# Side-chain substitutions in a minibinder against a lysozyme inhibitor protein

The target is a C-type lysozyme inhibitor domain-containing protein, or possibly one domain of it.

Target sequence: MKHAIVIIALIALTACNKQPVTNNYVCDNAPAKLDIISNKQAKLSFYDHDYILNHEVSASGSKYINQEVLFWSKGEQAMLIINGKKYQCSSN

The site spans several strands and their neighbouring loops, and an 82-residue minibinder meets it with its second and third helices.

Starting binder sequence: ESERVKKLKKKLIELVISTIKRMKKNGYSDEEIDDFIEFAEDELSDAREYLDEEGENLSDEELEEYKNAFSNDLDDLAKDFQ

Modelled complex:
Amino acid sequence: MKHAIVIIALIALTACNKQPVTNNYVCDNAPAKLDIISNKQAKLSFYDHDYILNHEVSASGSKYINQEVLFWSKGEQAMLIINGKKYQCSSN
Amino acid sequence: ESERVKKLKKKLIELVISTIKRMKKNGYSDEEIDDFIEFAEDELSDAREYLDEEGENLSDEELEEYKNAFSNDLDDLAKDFQ
């Protein structure tokens, strides 16, 4: 009875906690990770670099951009451009 | 399909062509322009599909906002290919 009450309380606490959304991709055979920080920002992790990107209005999909990086997802696919180098990404 | 949605579809094509002209003027290589065209054709295809499905439900203001977002998307795309 005490263990059942603790389990229910833990489930309720985790359900009430907001977790960052993490999206995993493979970009030209290298793993990439997009962590949604807020409705306005995300972090892209790629080749041991982290990039803080701003969510920008786009005509389609979800566009995250800064001075170096364009990450643009549409469904299961995404395009990643870093300093002029293009990568084709697929969601894991 | 209404005349305003048809007119917007034509305007989006014009925006792609205008962007290509600016890329040539600004010294982009043929490879950079070809890469842009490939993605811009995908963007036009996506736009046509969206406007076919939802275009008549958008106000004149929403269509203008869509056009402006599309134009900015082309600029962002072109900028990152150089």

The target's strands present hydrophobic Ile65, Leu70, Trp72, Met79 and Ile81 alongside positively charged Lys63, Lys74 and Lys86, while one loop supplies Ser58, Ala59 and Ser60. All structures and binding effects described here are computed, not measured. Each trial alters the running best binder, initially the starting design.

## Ala69Leu and Phe81Glu

On binder helix 3, Ala69 rests against target Ser58 and Ala59, and Phe81 against target Ile81 and Lys86. What do Ala69Leu and Phe81Glu do together?

They are predicted to weaken binding greatly, and no reliable bound structure emerges. Leucine may crowd the loop, or glutamate may suit its hydrophobic neighbour poorly, but the two effects cannot be separated.

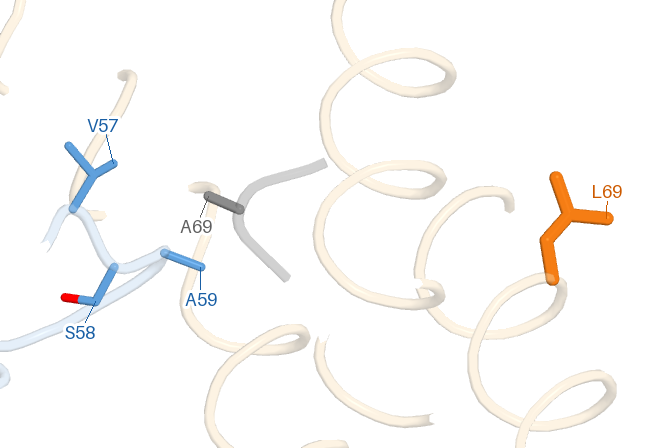
Ala69Leu is overlaid on the earlier pose near target Ser58 and Ala59, with the old side chain gray, the new one orange and target residues blue. Each close-up shows one of several predicted models, with close polar atoms joined by dashes; only those that persist from model to model count as bonds in the text.

## Tyr66Met and Asp76Trp

Binder Tyr66 touches target Ala59, while Asp76, also on helix 3, forms a salt bridge with target Lys63 and touches target Ile65. How do Tyr66Met and Asp76Trp fare?

The pair ranks far worse and cannot be placed confidently. Losing an aromatic contact and losing a charge pair could both contribute.

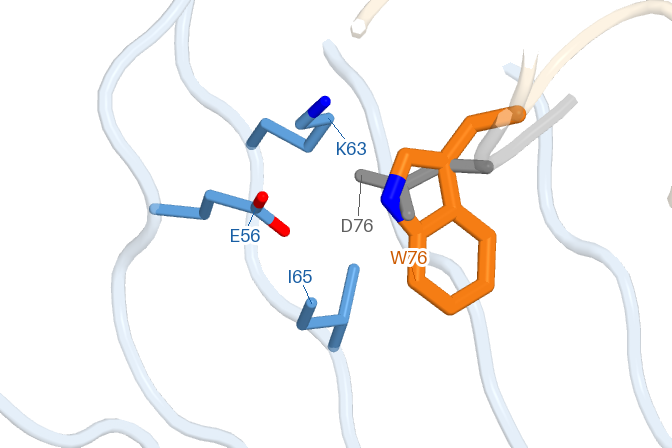
Asp76Trp is shown with target Glu56, Lys63 and Ile65.

## Asp76Trp

What happens when Asp76Trp alone replaces the partner of target Lys63 and Ile65?

Predicted affinity falls, and the binding geometry is uncertain. Tryptophan is bulky and cannot keep the salt bridge, which probably explains the loss. The drop is smaller than before, suggesting that Tyr66Met adds a cost in the pair.

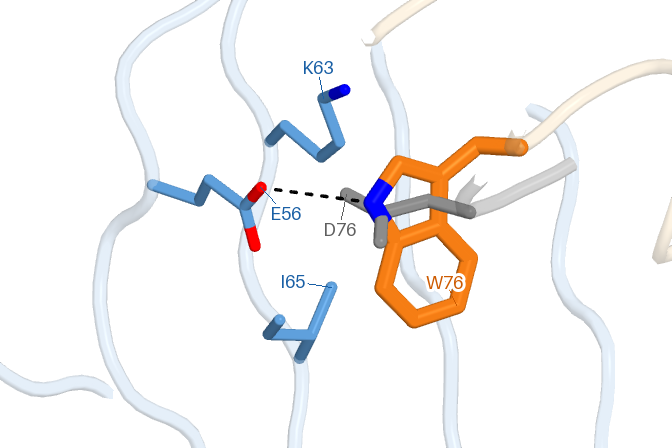
Asp76Trp appears beside target Glu56, Lys63 and Ile65.

## Asp73Gln

Binder Asp73, on helix 3, lies against target Ser58 and Trp72, hydrogen-bonds to the backbone of target Ala59 and forms a salt bridge with target Lys63. What does Asp73Gln do?

It is expected to hurt badly, leaving no dependable model of the complex. Glutamine is longer and uncharged, so it may both misplace the hydrogen bond and forfeit the attraction to lysine.

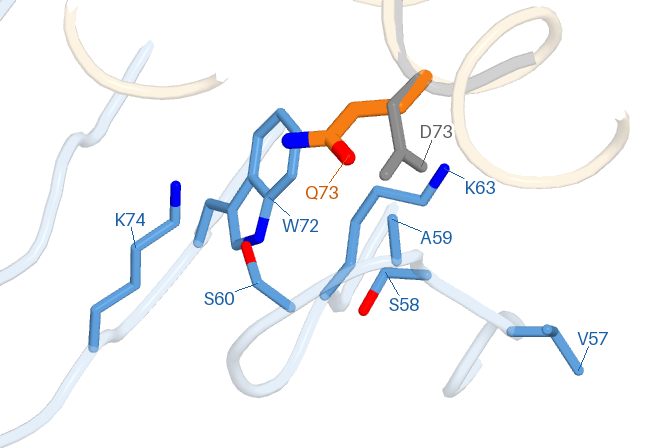
Asp73Gln is overlaid on the earlier pose near target Ala59, Lys63 and Trp72.

## Asp73Asn

How does Asp73Asn, which nearly preserves aspartate's shape, fare between the same target loop and Lys63?

It too ranks far worse, with no trustworthy placement. Asparagine swaps one oxygen for a hydrogen-bond donor and loses the charge, which suggests that the carboxylate itself matters.

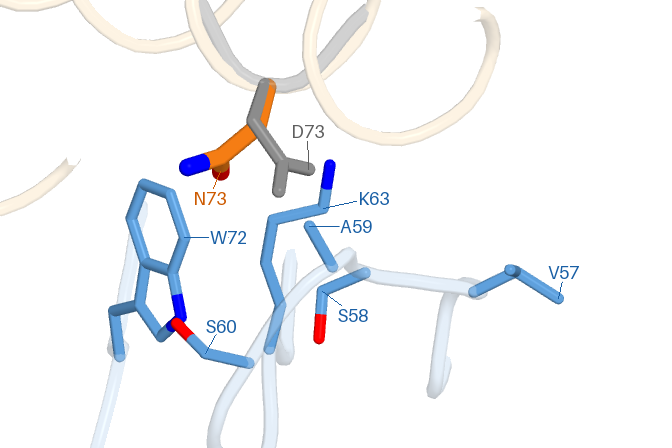
Asp73Asn is overlaid on the earlier pose near target Ser58, Ala59 and Lys63.

## Lys79Ala

Binder Lys79, on helix 3, makes no consistent contact with the target. What is the effect of Lys79Ala?

The substitution is predicted to be neutral and is not kept. Alanine finds no lasting partner either, so this position probably contributes little to the interface.

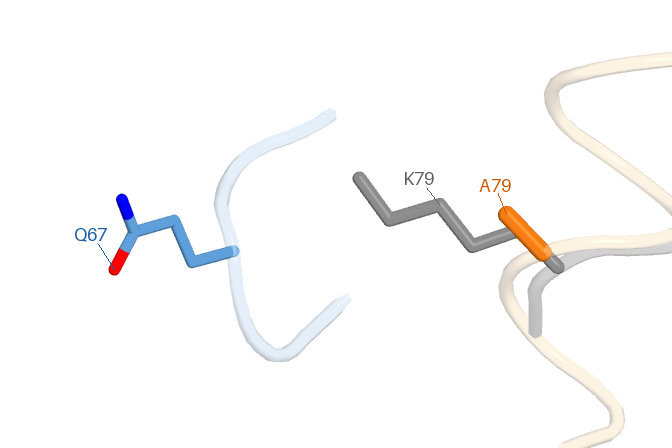
Lys79Ala is shown with target Gln67.

## Leu77Ile and Asp80Thr

On binder helix 3, Leu77 touches target Met79 and Asp80 touches target Ile81. What follows from Leu77Ile with Asp80Thr?

Predicted affinity hardly moves, so the running best stands. Binder Ile77 now meets target Trp72 instead. Binder Thr80 contacts target Leu70 and Ile81, and its backbone hydrogen-bonds to that of target Gly84. Gains and losses may simply offset each other.

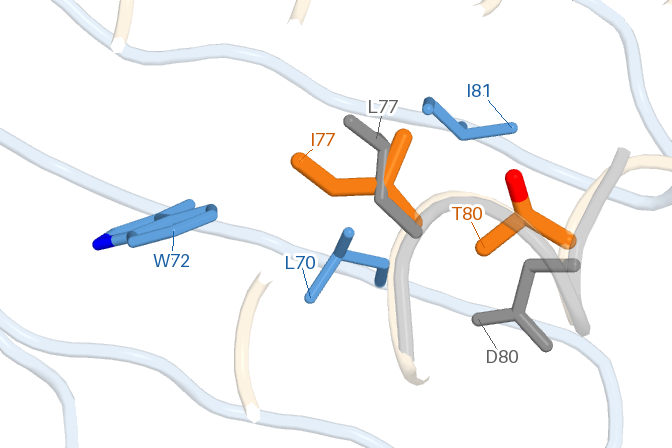
Asp80Thr and Leu77Ile appear near target Leu70, Trp72 and Ile81, with the old binder overlaid on the new pose.

## Ala69Asn

What does Ala69Asn do where the binder's methyl group meets target Ser58 and Ala59?

It ranks about the same and is not carried forward. Asparagine touches the same residues, so the position apparently accepts a somewhat larger, polar group without profiting from it.

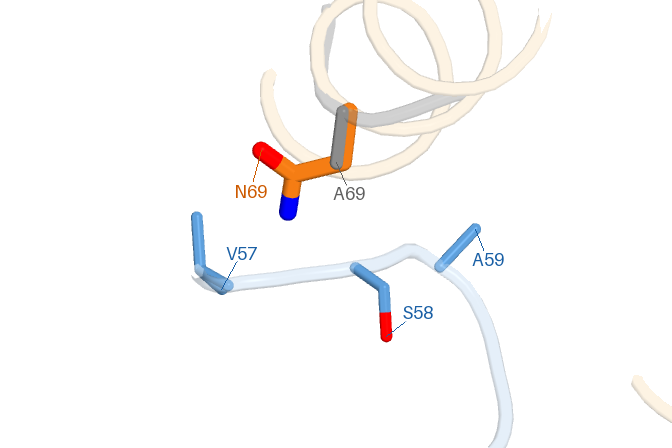
Ala69Asn appears beside target Val57, Ser58 and Ala59.

## Asp73Phe

Binder Asp73 touches target Trp72 as well as Lys63 and the loop. What happens when Asp73Phe puts an aromatic ring there?

Predicted affinity falls steeply, and the binder has no well-defined position. Any benefit from a ring beside tryptophan is probably outweighed by crowding and the loss of polar bonds.

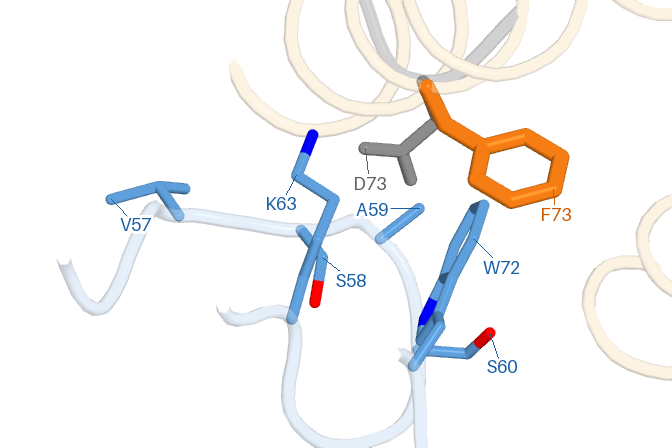
Asp73Phe is overlaid on the earlier pose near target Ser58, Lys63 and Trp72.

## Asp73Tyr

And what of Asp73Tyr, which puts a hydroxyl-bearing ring where aspartate bonds to target Ala59 and Lys63?

It is predicted to be strongly deleterious, again without a reliable complex. The hydroxyl is uncharged and probably sits too far from the helix to stand in for the carboxylate.

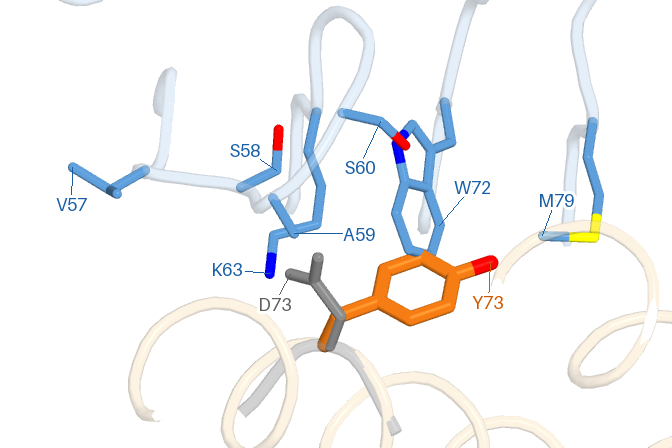
Asp73Tyr is overlaid on the earlier pose near target Ala59, Lys63 and Trp72.

## Asp76Asn and Phe81Ile

Binder Asp76 meets target Lys63 and Ile65, and binder Phe81 meets target Ile81 and Lys86. How do Asp76Asn and Phe81Ile compare with them?

The variant ranks worse, and its contacts cannot be assigned with confidence. Losing the salt bridge would fit the Asp76Trp result, though removing the ring may also matter.

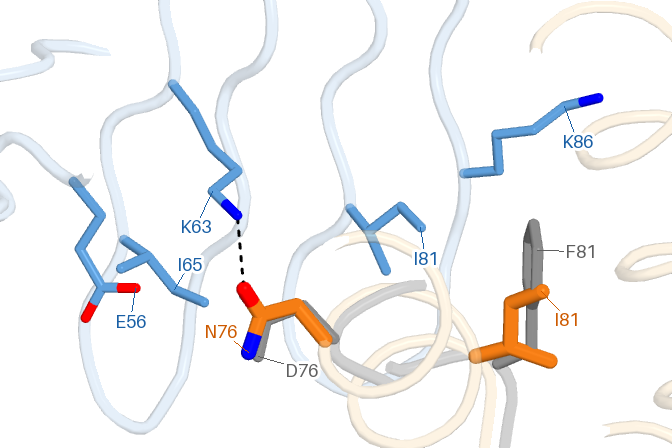
Asp76Asn and Phe81Ile are shown with target Lys63, Ile65, Ile81 and Lys86.

## Asp80His

Binder Asp80 lies against target Ile81 and has no salt bridge to the target. What does Asp80His do?

It is predicted to strengthen binding greatly and becomes the running best. Histidine nestles against target Ile65, Val69, Leu70 and Ile81 and hydrogen-bonds to the backbone of target Asn66 and Val69. Its own backbone bonds to that of target Gly84. A ring with polar nitrogens plausibly suits a hydrophobic patch edged by exposed backbone. The gain comes even though binder Asp76 now lies near the similarly charged target Glu56.

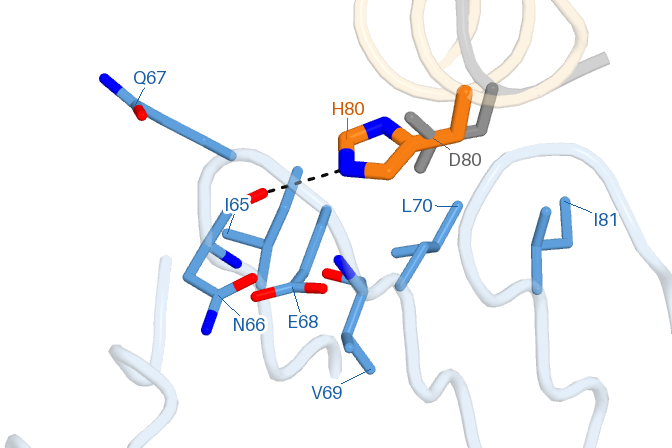
Asp80His appears among target Ile65, Asn66, Val69, Leu70 and Ile81.

## Asp35Lys

On binder helix 2, Asp35 rests against target Lys86 in a salt bridge. What happens when Asp35Lys reverses its charge?

This is expected to hurt, and it is not kept. The new lysine only grazes target Gly84. Binder Glu38 also loses its salt bridge to target Lys86, and binder Leu77 and His80 lose contact with target Met79 and Ile81, respectively. Repulsion between the lysines may shift the wider interface.

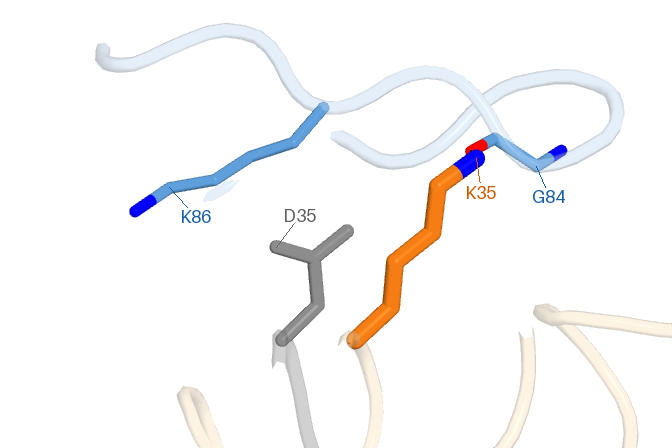
Asp35Lys is shown with target Gly84 and Lys86.

## Glu43His and Leu77Val

Binder Glu43, on helix 2, touches target Trp72 and pairs with target Lys74, while binder Leu77 touches target Met79. What comes of Glu43His with Leu77Val?

Predicted affinity rises, and both join His80 in the running best. Binder His43 lies against target Ser60 and Trp72, and binder Val77 against target Leu70, Trp72 and Met79. Elsewhere on the binder, Phe39 trades target Lys86 for Trp72, Asp42 gains a salt bridge to target Lys74, and Asp46 gains a hydrogen bond to target Ser60. The helices may settle more snugly around the tryptophan, though neither substitution can be credited alone.

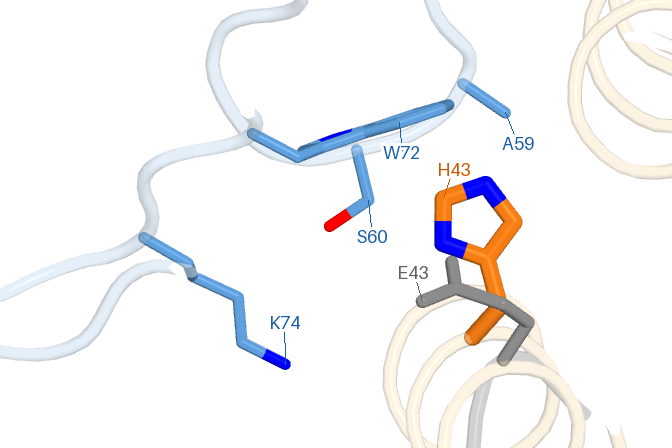
Glu43His appears beside target Ser60, Trp72 and Lys74.

## Glu38Leu and His80Ser

Binder Glu38 pairs with target Lys86, and binder His80 touches target Ile65, Val69, Leu70 and Ile81 while bonding to nearby backbone. How do Glu38Leu and His80Ser fare?

Together they are predicted to be neutral, and neither is kept. Binder Leu38 has no stable partner, and Ser80 retains only target Leu70 and Ile81. The contacts do not explain why so much can be lost at so little cost.

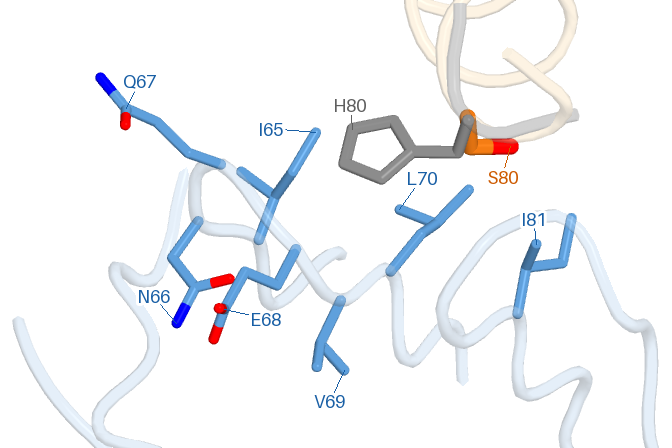
His80Ser appears among target Ile65, Val69, Leu70 and Ile81.

## Phe81Val

In the running best, Phe81 leans on target Ile81. What does Phe81Val change?

The design ranks about the same, so phenylalanine stays. Valine merely brushes target Ile81 and Gly84. Binder Asp35 loses its salt bridge to target Lys86, and binder Val77 its contact with target Met79. The ring seems dispensable here, perhaps because binder His80 also covers target Ile81.

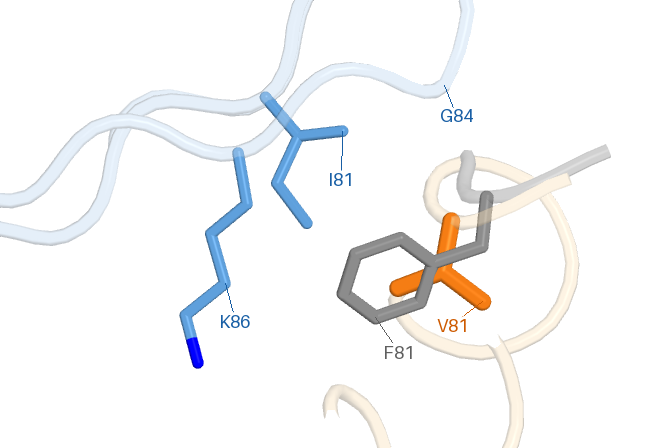
Phe81Val is shown with target Ile81, Gly84 and Lys86.

## Asp42Gly and Asp73Trp

Binder Asp42 pairs with target Lys74, and binder Asp73 still engages target Ser58, Ala59, Lys63 and Trp72. What do Asp42Gly and Asp73Trp do?

They are predicted to weaken binding sharply, and no credible bound arrangement results. Both salt bridges are removed, and glycine may loosen helix 2, although earlier trials suggest that losing Asp73 could suffice.

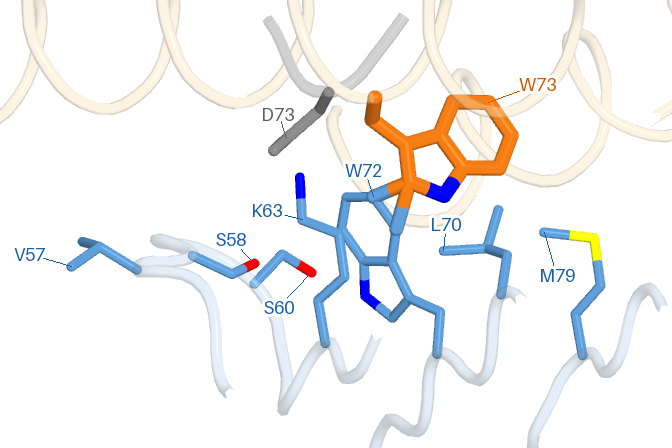
Asp73Trp appears beside target Ser58, Lys63 and Trp72.

## Glu32Asp and Asp73Ile

Binder Glu32, on helix 2, just reaches target Gly84, while binder Asp73 links the target's loop to Lys63. What is the effect of Glu32Asp with Asp73Ile?

The pair ranks far worse, with its placement unresolved. Isoleucine is the likelier cause, since it cannot make aspartate's polar bonds, whereas Glu32Asp only shortens a peripheral acid.

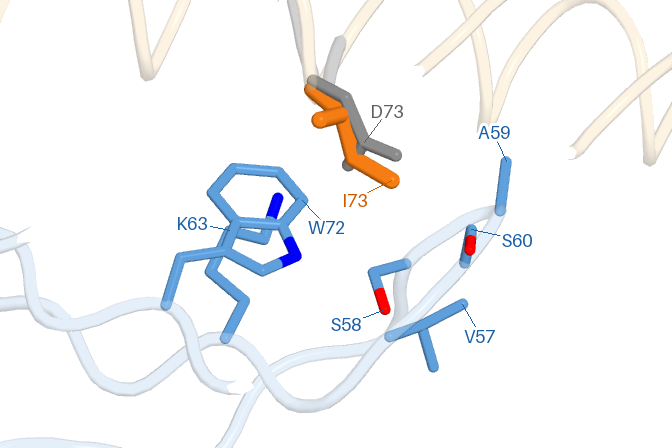
Asp73Ile is overlaid on the earlier pose near target Ala59, Lys63 and Trp72.

## Asp46Thr and Asp73Ala

Binder Asp46 bonds to target Ser60 and Lys74, much as binder Asp73 does to target Ala59 and Lys63. What follows from Asp46Thr with Asp73Ala?

Predicted affinity falls a long way, and the complex cannot be modelled confidently. Alanine is unlikely to crowd anything, so lost charges and hydrogen bonds, at one or both positions, are the more plausible reason.

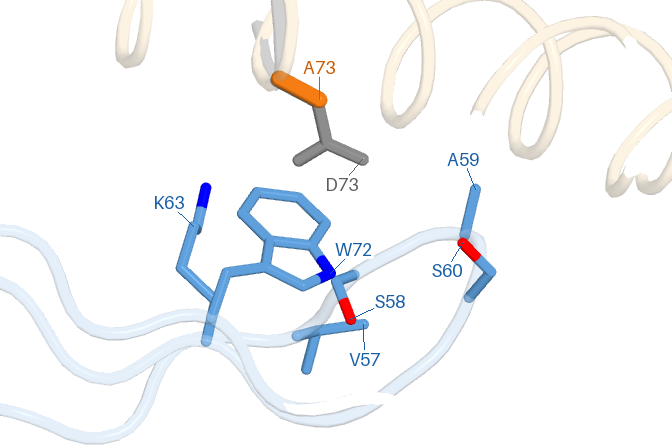
Asp73Ala is shown with target Ser58, Ala59, Lys63 and Trp72.

## The best design and what the target favors

The overall best design carries Glu43His, Leu77Val and Asp80His, and it ranks far better than the start, with a confidently predicted interface.

Final binder sequence: ESERVKKLKKKLIELVISTIKRMKKNGYSDEEIDDFIEFAEDHLSDAREYLDEEGENLSDEELEEYKNAFSNDLDDVAKHFQ

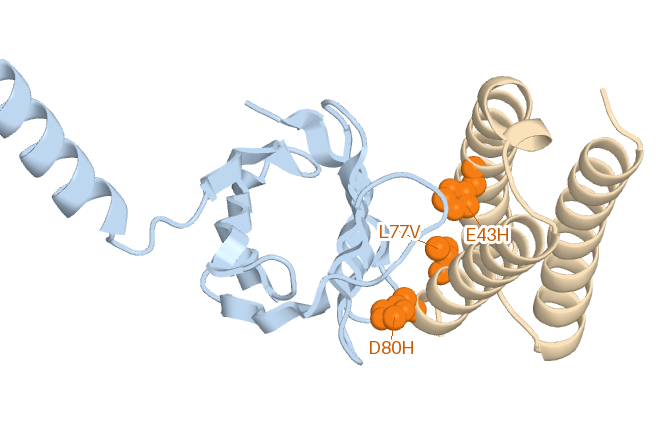
The whole final complex shows the target in pale blue and the binder in pale orange, with side chains that differ from the start as orange spheres.

Above all, the predictions favor aspartate at binder position 73, where a short acid reaches both target Lys63 and the backbone of Ala59. They also favor acids at binder positions 76 and 35, facing target Lys63 and Lys86. Binder Asp42 and Asp46 similarly serve target Lys74, though neither is tested alone.

Over the hydrophobic strands, histidine at binder position 80 gives the largest predicted gain, although serine paired with Glu38Leu does about as well in a later design. Binder His43 and Val77 are favored together around target Trp72, with binder Phe39 alongside, while binder Tyr66 and Phe70 cover target Ala59. Ala69Asn, Lys79Ala and Phe81Val appear tolerated.

The predictions argue against replacing binder Asp73, even with asparagine, against removing the charge of binder Asp76, and against placing a lysine opposite target Lys86.